Target, mitomycin antibiotic biosynthesis protein: MGMGITPDQIESYKEDGFLVIDDLFDPSELQVLYDDFNSVVDNWANFYYKQGQLSNLFKDDPFEHRLFSIYQALEGNCYELLSAVSGKRKTAGMFHVMMLPQILEVVESVIGAEILVHPQFNARAKLPDGRSVVPWHQDLGYLDKDAEDTFMVNFWLPLVDATVENGCLEVIRGSHNYGIVPYKNGAEDLVPESIPDGEIVCCPIRVGSVLLIQHKTVHRSTPNFSDHIRWSLDIRYSDRRLPTGRDSVSGFIARSVENPELIAKSHHDWLNLFEL

Starting minibinder: MSEEVKKKLEKIRKLAKLMKEGKIDDDEFKSKAVLIVAQVMKDPDVTDDEKKEFLEEVREIVDEARGYLDPEDLYFLREFLDFLDDKIKKSES

The two are predicted to dock like this:
């Protein structure tokens, strides 16, 4: 299953600025992440319970619901939990997923065998509040411009099926060809008249499938109108020899023909780059 | 503000410095800052005036460090601080 993607898929990705790959990996590969997130949610639920803030642990709620049940019970006063389930989680489970051969074969097919797992990545737990969105943006807008010419393969991976109802992503086809789109107050505040006039493509995708985006592709999230959390990952890869646009923060090497001794062997090699 | 609260503020400043130096990433900064802020907000010995002053200083630290924060982390921290400001205002009525 580590064949990468076809030449036609690579050409589509380069031409369109995005690509959906259906059923790239077996969803069972995500079990280590579900276990990690469930443990975090359980630990904080117990903390709030012991503090007298929470009277129901919601232990019978499924993965996609429990966090929201806790959020509602605490009337949003659970920022410790919200921060713990999001952002740059450097766990064995994240390392496992980032190092999946099926993913790395796709990356290698596009950029070659010198692969850095980029320091900009996120776990997300999108609340079903019917309004929260990340507006139109380019991922490069959040990086230093020395990475403008670094080709980045940005993966969006759902941990629960992403649907029109629960806030799948939308992309503007071909928008990566317009350079850096001007913005006002931050990279998510694009100048409206400068947003490329392309087809808006809605990208619902199932668990085990992925959405590939280039770092200049204009895209957005959509509101979650469902009754559950839309959990997802954003993971990026680039040539380890090129600028990251975040050189002050370390990524880790997933593959290298030139220096195989530098390849990270576990999430501990990753963590060892960050010392207090 | 009290010396105890000042020490917690200095811990957040140290975290921001470590993030700028690449010793921790923005997620570690965010997570640890949230924990420290929550401790101050829950401390019964800290007055509302001290809490307001502390939150203003934390907001300044976050704004100064914004170039090192993922936009989602920056947005998260600002919403968190806004939530806490609102809670203090409601408790004063």
């Amino acid at each position: 299953m580590g064949m990468g993607i076809t030449p036609d898929q690579i050409e589509s990705y380069k031409e369109d600025g995005f690509l959906v790959i259906d059923d790239l990996f077996d969803p069972s590969e995500l079990q280590v992440l579900y276990d990690d997130f469930n443990s975090v949610v359980d630990n904080w639920a117990n903390f709030y319970y012991k503090q007298g803030q929470l009277s129901n642990l919601f232990k019978d709620d499924p993965f996609e619901h429990r966090l929201f049940s806790i959020y509602q019970a605490l009337e949003g006063n659970c920022y410790e939990l919200l921060s713990a389930v999001s952002g740059k989680r450097k766990t064995a489970g994240m390392f496992h997923v980032m190092m999946l051969p099926q993913i790395l074969e796709v990356v290698e097919s596009v950029i070659g065998a010198e692969i850095l797992v980029h320091p900009q990545f996120n776990a997300r737990a999108k609340l079903p509040d019917g309004r929260s969105v990340v507006p139109w943006h380019q991922d490069l807008g959040y990086l230093d411009k020395d990475a403008e010419d670094t080709f980045m393969v940005n993966f969006w991976l759902p941990l629960v099926d992403a649907t029109v109802e629960n806030g799948c992503l939308e992309v503007i086809r071909g928008s990566h060809n317009y350079g850096i789109v001007p913005y006002k107050n931050g990279a998510e505040d694009l100048v409206p008249e400068s947003i490329p006039d392309g087809e808006i493509v809605c990208c619902p995708i199932r668990v085990g499938s992925v959405l590939l985006i280039q770092h200049k592709t204009v895209h957005r999230s959509t509101p979650n109108f469902s009754d559950h959390i839309r959990w997802s990952l954003d993971i990026r890869y680039s040539d380890r020899r090129l600028p990251t646009g975040r050189d002050s923060v370390s990524g880790f090497i997933a593959r290298s023909v030139e220096n195989p001794e530098l390849i990270a062997k576990s999430h501990h090699d990753w963590l060892n780059l960050f010392e207090l | 503000m009290s010396e105890e609260v000042k020490k917690k503020l200095e811990k957040i400043r140290k975290l921001a410095k470590l993030m700028k130096e690449g010793k921790i990433d923005d997620d570690e900064f965010k997570s640890k800052a949230v924990l420290i802020v929550a401790q101050v907000m829950k401390d019964p010995d800290v007055t509302d005036d001290e809490k307001k002053e502390f939150l203003e200083e934390v907001r300044e630290i976050v704004d100064e460090a914004r170039g090192y924060l993922d936009p989602e982390d920056l947005y998260f921290l600002r919403e968190f601080l806004d939530f806490l400001d609102d809670k203090i205002k409601k408790s004063e009525s």

Nothing was tested at the bench; all structures and effects on binding are computed predictions.

## L69Y and P71N

Binder loop residue Leu69 had grazed target Arg246, and Pro71 in helix 4 had rested against target Tyr142. With L69Y and P71N introduced into the starting design, the first reference, the predicted verdict was a large impairment.

The binder shifted. Tyr69 packed against target Arg246, while Asn71 traded Tyr142 for hydrogen bonds to target Gly141, Leu143, Asp144 and Arg246. Losing proline's rigidity may have outweighed these gains, though neither substitution was tried alone.

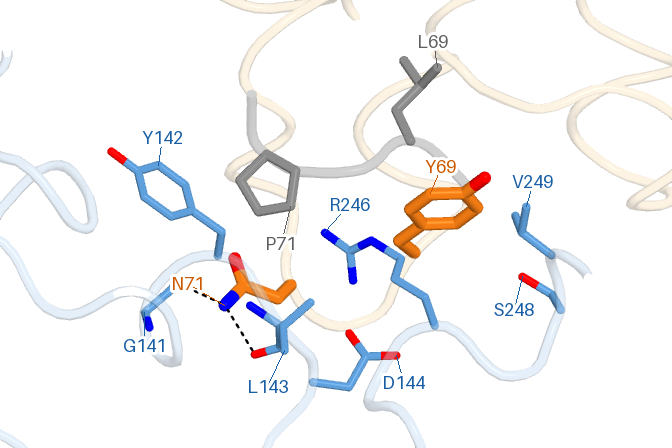
L69Y and P71N near target Tyr142 and Arg246, with the old binder overlaid on the new pose (old side chains gray, new orange, target residues blue). Throughout, dashed lines are the polar contacts of just the one model drawn; the description keeps to bonds found in a majority of the models.

## E79Y

Binder Glu79, in helix 4, had only brushed target Tyr79. The E79Y variant's predicted engagement with the target faded sharply.

The new tyrosine hydrogen-bonded to target Tyr71, and nothing was lost elsewhere, so the contacts did not explain the drop.

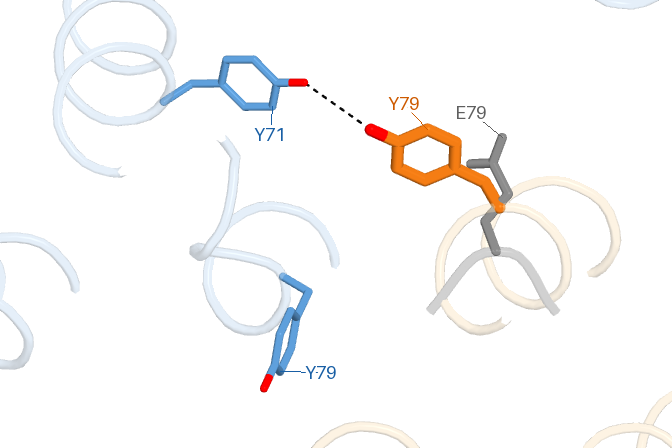
E79Y with target Tyr71 and Tyr79.

## F83L

Next came F83L in binder helix 4, where phenylalanine had lain against target Gly76, Asn77 and Tyr79. Modelled binding was greatly diminished.

Leucine reached only Tyr79, and binder Phe76 lost its own contact with that tyrosine. A smaller, branched side chain probably could not cover the same surface as a flat ring.

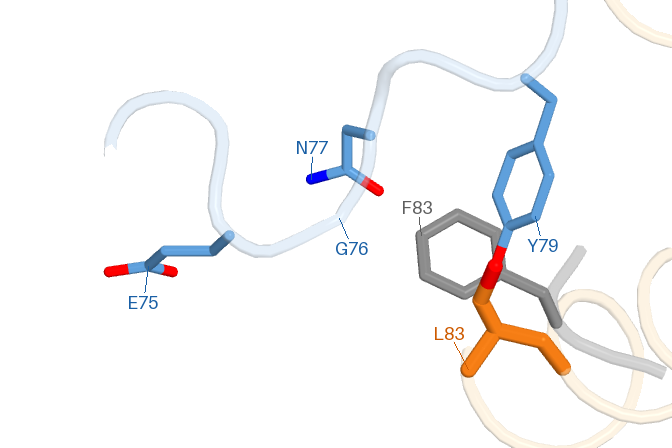
F83L beside target Gly76, Asn77 and Tyr79.

## D25E and E72D

Binder loop residue Asp25 had touched target Lys88 and formed a salt bridge with Lys90, while Glu72 in helix 4 had paired with target Arg124. After D25E and E72D, the binder was expected to bind about as before, and the reference was kept.

Both salt bridges survived. Glu25 leaned on target Val249 instead of Lys88, and binder Asp70 lost its bridge to Lys88 as binder Arg78 gained one to target Glu188. Retaining both negative charges probably made the changes in length tolerable.

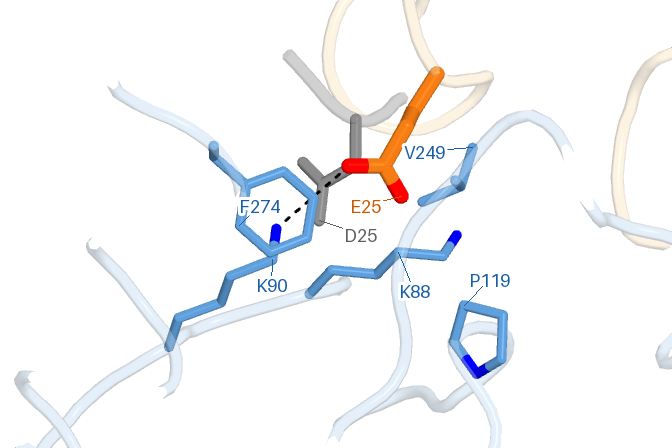
D25E with target Lys88, Lys90 and Val249.

## F83R

F83R put a positive charge where the binder's ring had covered target Gly76, Asn77 and Tyr79. Against the reference, predicted binding came out worse.

Arginine kept the Tyr79 contact and hydrogen-bonded to target Tyr71, but sat near target Arg131, where repulsion was plausible. Like leucine, it gave up Gly76 and Asn77, suggesting that this packing mattered.

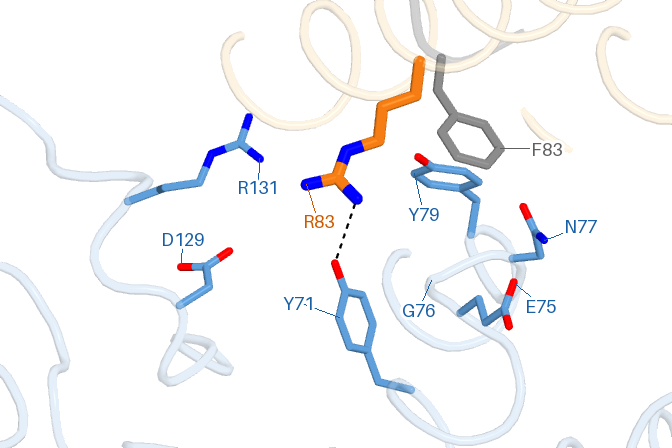
F83R among target Tyr71, Tyr79 and Arg131.

## D26E and L69E

Asp26 in binder helix 2 had packed against target Lys88 and formed a salt bridge with it; binder Leu69 had skimmed target Arg246. What D26E and L69E produced was much weaker predicted binding.

The binder could not be placed reliably, leaving no contacts to interpret. A longer acid may have fitted Lys88 poorly, or the extra loop charge may have been unfavorable.

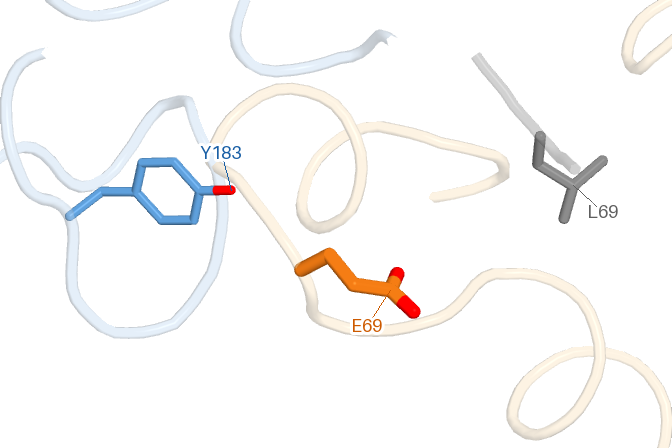
L69E near target Tyr183, with the variant superimposed on the earlier design's pose.

## K30T

Lys30 in binder helix 2 had lain along target Ser83 and hydrogen-bonded to Ser86. With K30T in place, the computed verdict for binding was impairment.

Threonine scarcely reached Ser83 and made no bond to Ser86. It was probably too short to replace lysine's long chain and terminal amine.

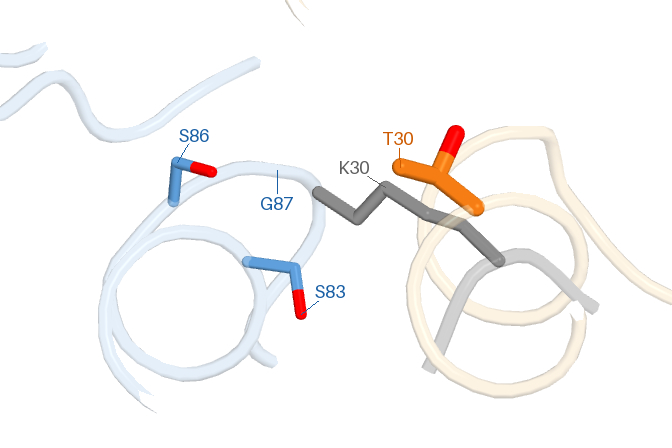
K30T with target Ser83 and Ser86.

## V34Q

Val34 in binder helix 2 had nestled against target Tyr79 and Glu80. The V34Q variant's modelled engagement fell steeply.

Glutamine hydrogen-bonded to target Ser83 but gave up valine's packing. Binder Leu35 also left target Trp44 and Glu80, and binder Lys42 lost its salt bridge to Glu80. The longer, polar side chain seemed to unsettle this whole stretch of helix.

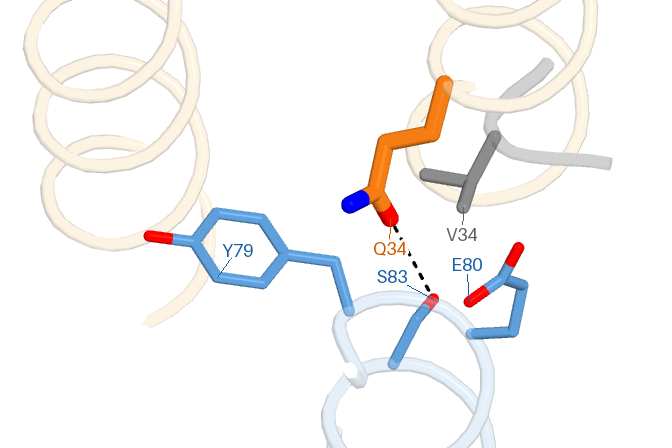
V34Q beside target Tyr79, Glu80 and Ser83.

## F80E

This variant examined F80E in binder helix 4, where phenylalanine had packed against target Tyr79. Predicted binding was much reduced.

Glutamate made only glancing contact with target Tyr79 and Leu82. Binder Phe76 also lost Tyr79, and binder Phe83 lost target Asn77. A charged group likely suited this cluster of rings poorly, since shielding it from water is costly.

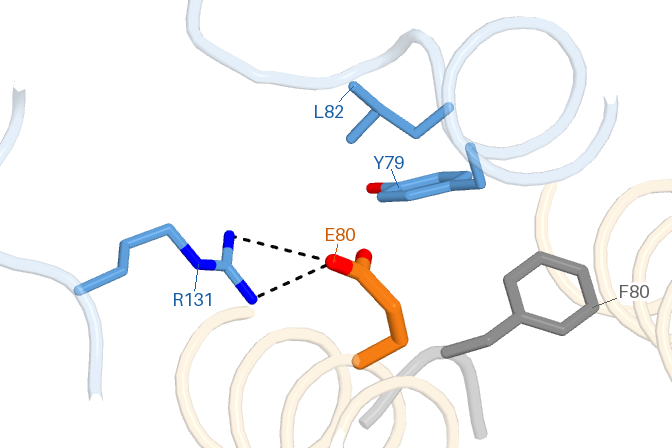
F80E with target Tyr79 and Leu82.

## V34Y

V34Y placed a large ring where the binder's valine had met target Tyr79 and Glu80. After this substitution, the binder was predicted to bind far more loosely.

No dependable pose emerged. Together with V34Q, this suggested a space that accepted a compact side chain but not a larger one, whether flexible or aromatic.

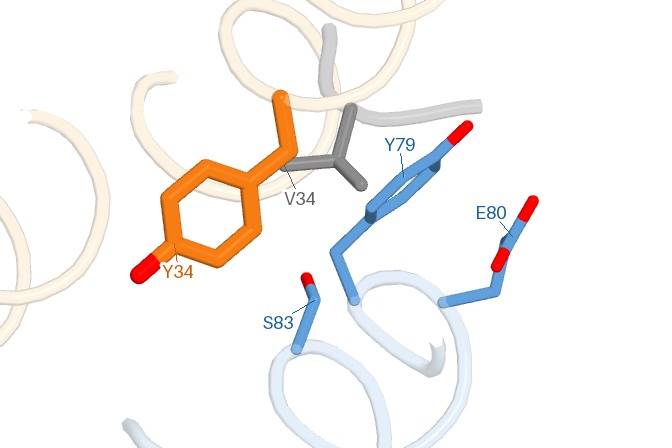
V34Y with target Tyr79, Glu80 and Ser83.

## K23N

Binder loop residue Lys23 had lightly touched target Phe274 and Glu275. Set against the reference, K23N was computed to bind less well.

Asparagine brushed target Leu276 instead, and binder Arg66 gained a hydrogen bond to the backbone of target Asn185. These changes offered no clear explanation.

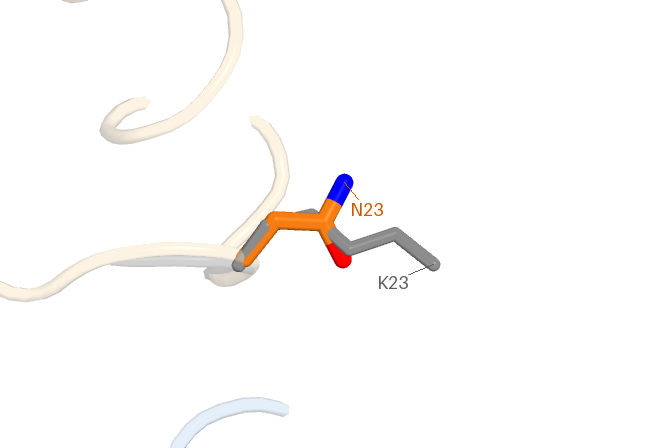
K23N, with the old binder overlaid on the new pose and no target residue near enough to draw.

## K30Q

K30Q replaced the binder lysine that had contacted target Ser83 and hydrogen-bonded to Ser86. What it produced was weaker modelled binding.

Glutamine only grazed the two serines. As with threonine, a shorter, neutral side chain lost both interactions, pointing to a need for lysine's reach, its charge or both.

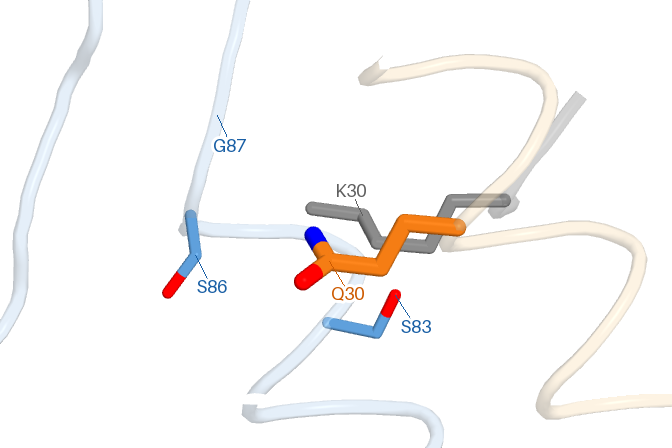
K30Q beside target Ser83 and Ser86.

## D25K

Binder Asp25 had rested on target Lys88 and paired with Lys90. When D25K reversed its charge, the predicted verdict was severe impairment.

Lys25 found no stable partner and the binder shifted. Binder Asp26 lost its salt bridge to target Lys88, and binder Asp27 lost its contacts with target Gly87 and the Lys88 backbone. Repulsion from the target's lysines probably displaced the segment, consistent with glutamate having been tolerated here.

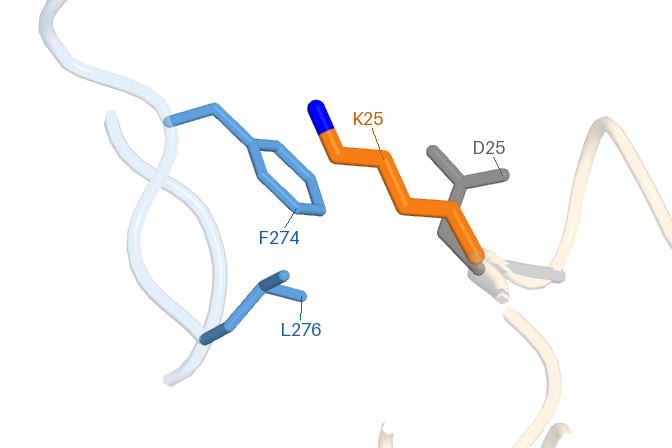
D25K near target Phe274 and Leu276, with the old binder overlaid on the new pose.

## D27N and E72D

Asp27 in binder helix 2 had packed against target Gly87 and Lys88 and hydrogen-bonded to the Lys88 backbone; binder Glu72 had bridged to target Arg124. With D27N and E72D, predicted engagement intensified, and this variant became the reference.

Asn27 kept the same contacts, as a backbone hydrogen bond needs no charge, and Asp72 kept the salt bridge. Binder Arg78 paired with target Glu188, though it had also done so in unsuccessful variants. Removing one charge from the binder's acidic run, Asp25 to Glu28, may have eased local repulsion. However, E72D had previously appeared only alongside D25E, so neither substitution could take sole credit.

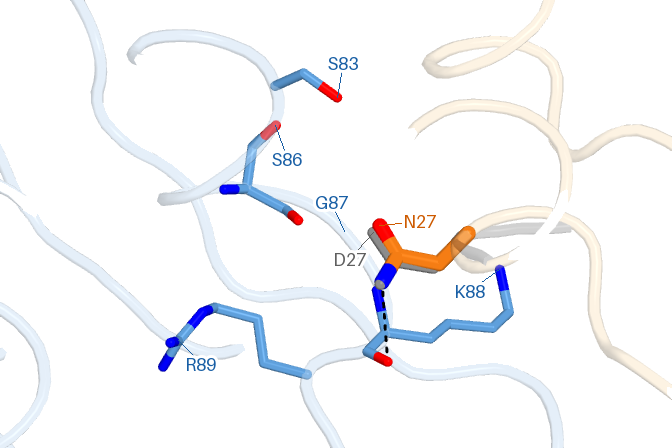
D27N with target Gly87 and Lys88.

## D26Q and L74H

D26Q and L74H were examined on the new reference. Binder Asp26 had formed a salt bridge with target Lys88, and Leu74 in helix 4 had just reached target Glu188. Computed binding was greatly diminished, and neither substitution was kept.

The pose was too uncertain to read. Losing the salt bridge was a plausible cause, but both variants that altered Asp26 carried a second substitution.

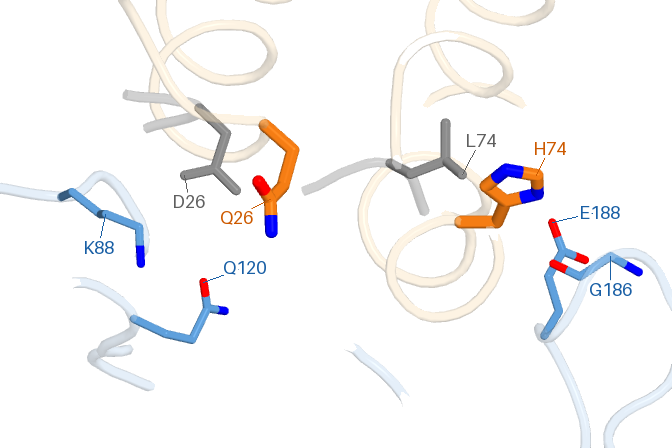
D26Q and L74H with target Lys88 and Glu188.

## D73Q

Asp73 in binder helix 4 had made marginal contact with target Lys88. After D73Q, the binder was predicted to bind more tightly, and the substitution was carried forward.

Glutamine lightly touched target Gly87, Lys88 and Asn122, while binder Lys30 gained a hydrogen bond to the backbone of target Ser83. A neutral amide may have relieved charge crowding beside binder Asp70 and Asp72, though the contacts explained the gain only partly.

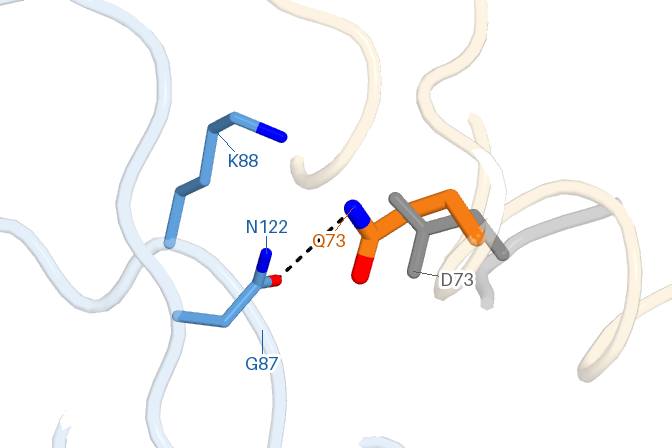
D73Q with target Gly87, Lys88 and Asn122.

## What the predictions favor

The best design combined D27N, E72D and D73Q and was predicted to bind far better than the start: MSEEVKKKLEKIRKLAKLMKEGKIDDNEFKSKAVLIVAQVMKDPDVTDDEKKEFLEEVREIVDEARGYLDPDQLYFLREFLDFLDDKIKKSES

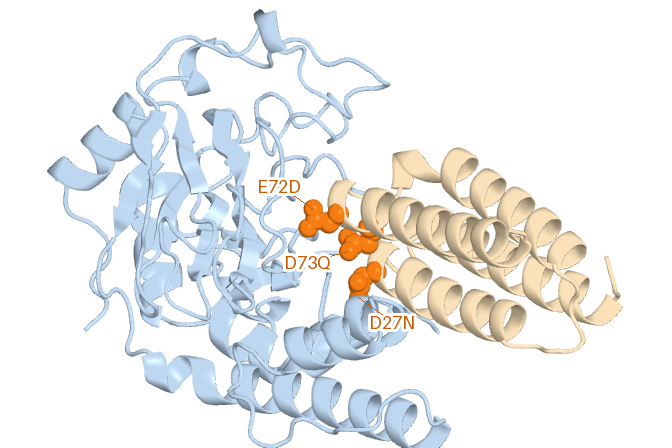
The final complex, with the target pale blue, the binder pale orange and side chains that differ from the start as orange spheres.

The predictions favored a nonpolar patch around target Tyr79, made of binder Phe76, Phe80 and Phe83 and a compact Val34. Beside it, binder Leu35 packed against target Trp44, Lys42 paired with target Glu80, and the long Lys30 reached target Ser83 and Ser86.

They also favored acids where a positive partner was available: binder Asp25 with target Lys90, Asp26 and Asp70 with target Lys88, and Asp72 with target Arg124. At binder positions 27 and 73, where aspartate had made no salt bridge to the target, the best design carried neutral amides.

On the binder, they argued against positive charge at 25, shorter neutral residues at 23 or 30, bulk at 34, tyrosine at 79, and loss of the rings at 80 or 83. Changes to Asp26, Leu69, Pro71 and Leu74 also fared badly, though only in pairs. New hydrogen bonds did not rescue predicted binding when they came at the expense of the nonpolar packing.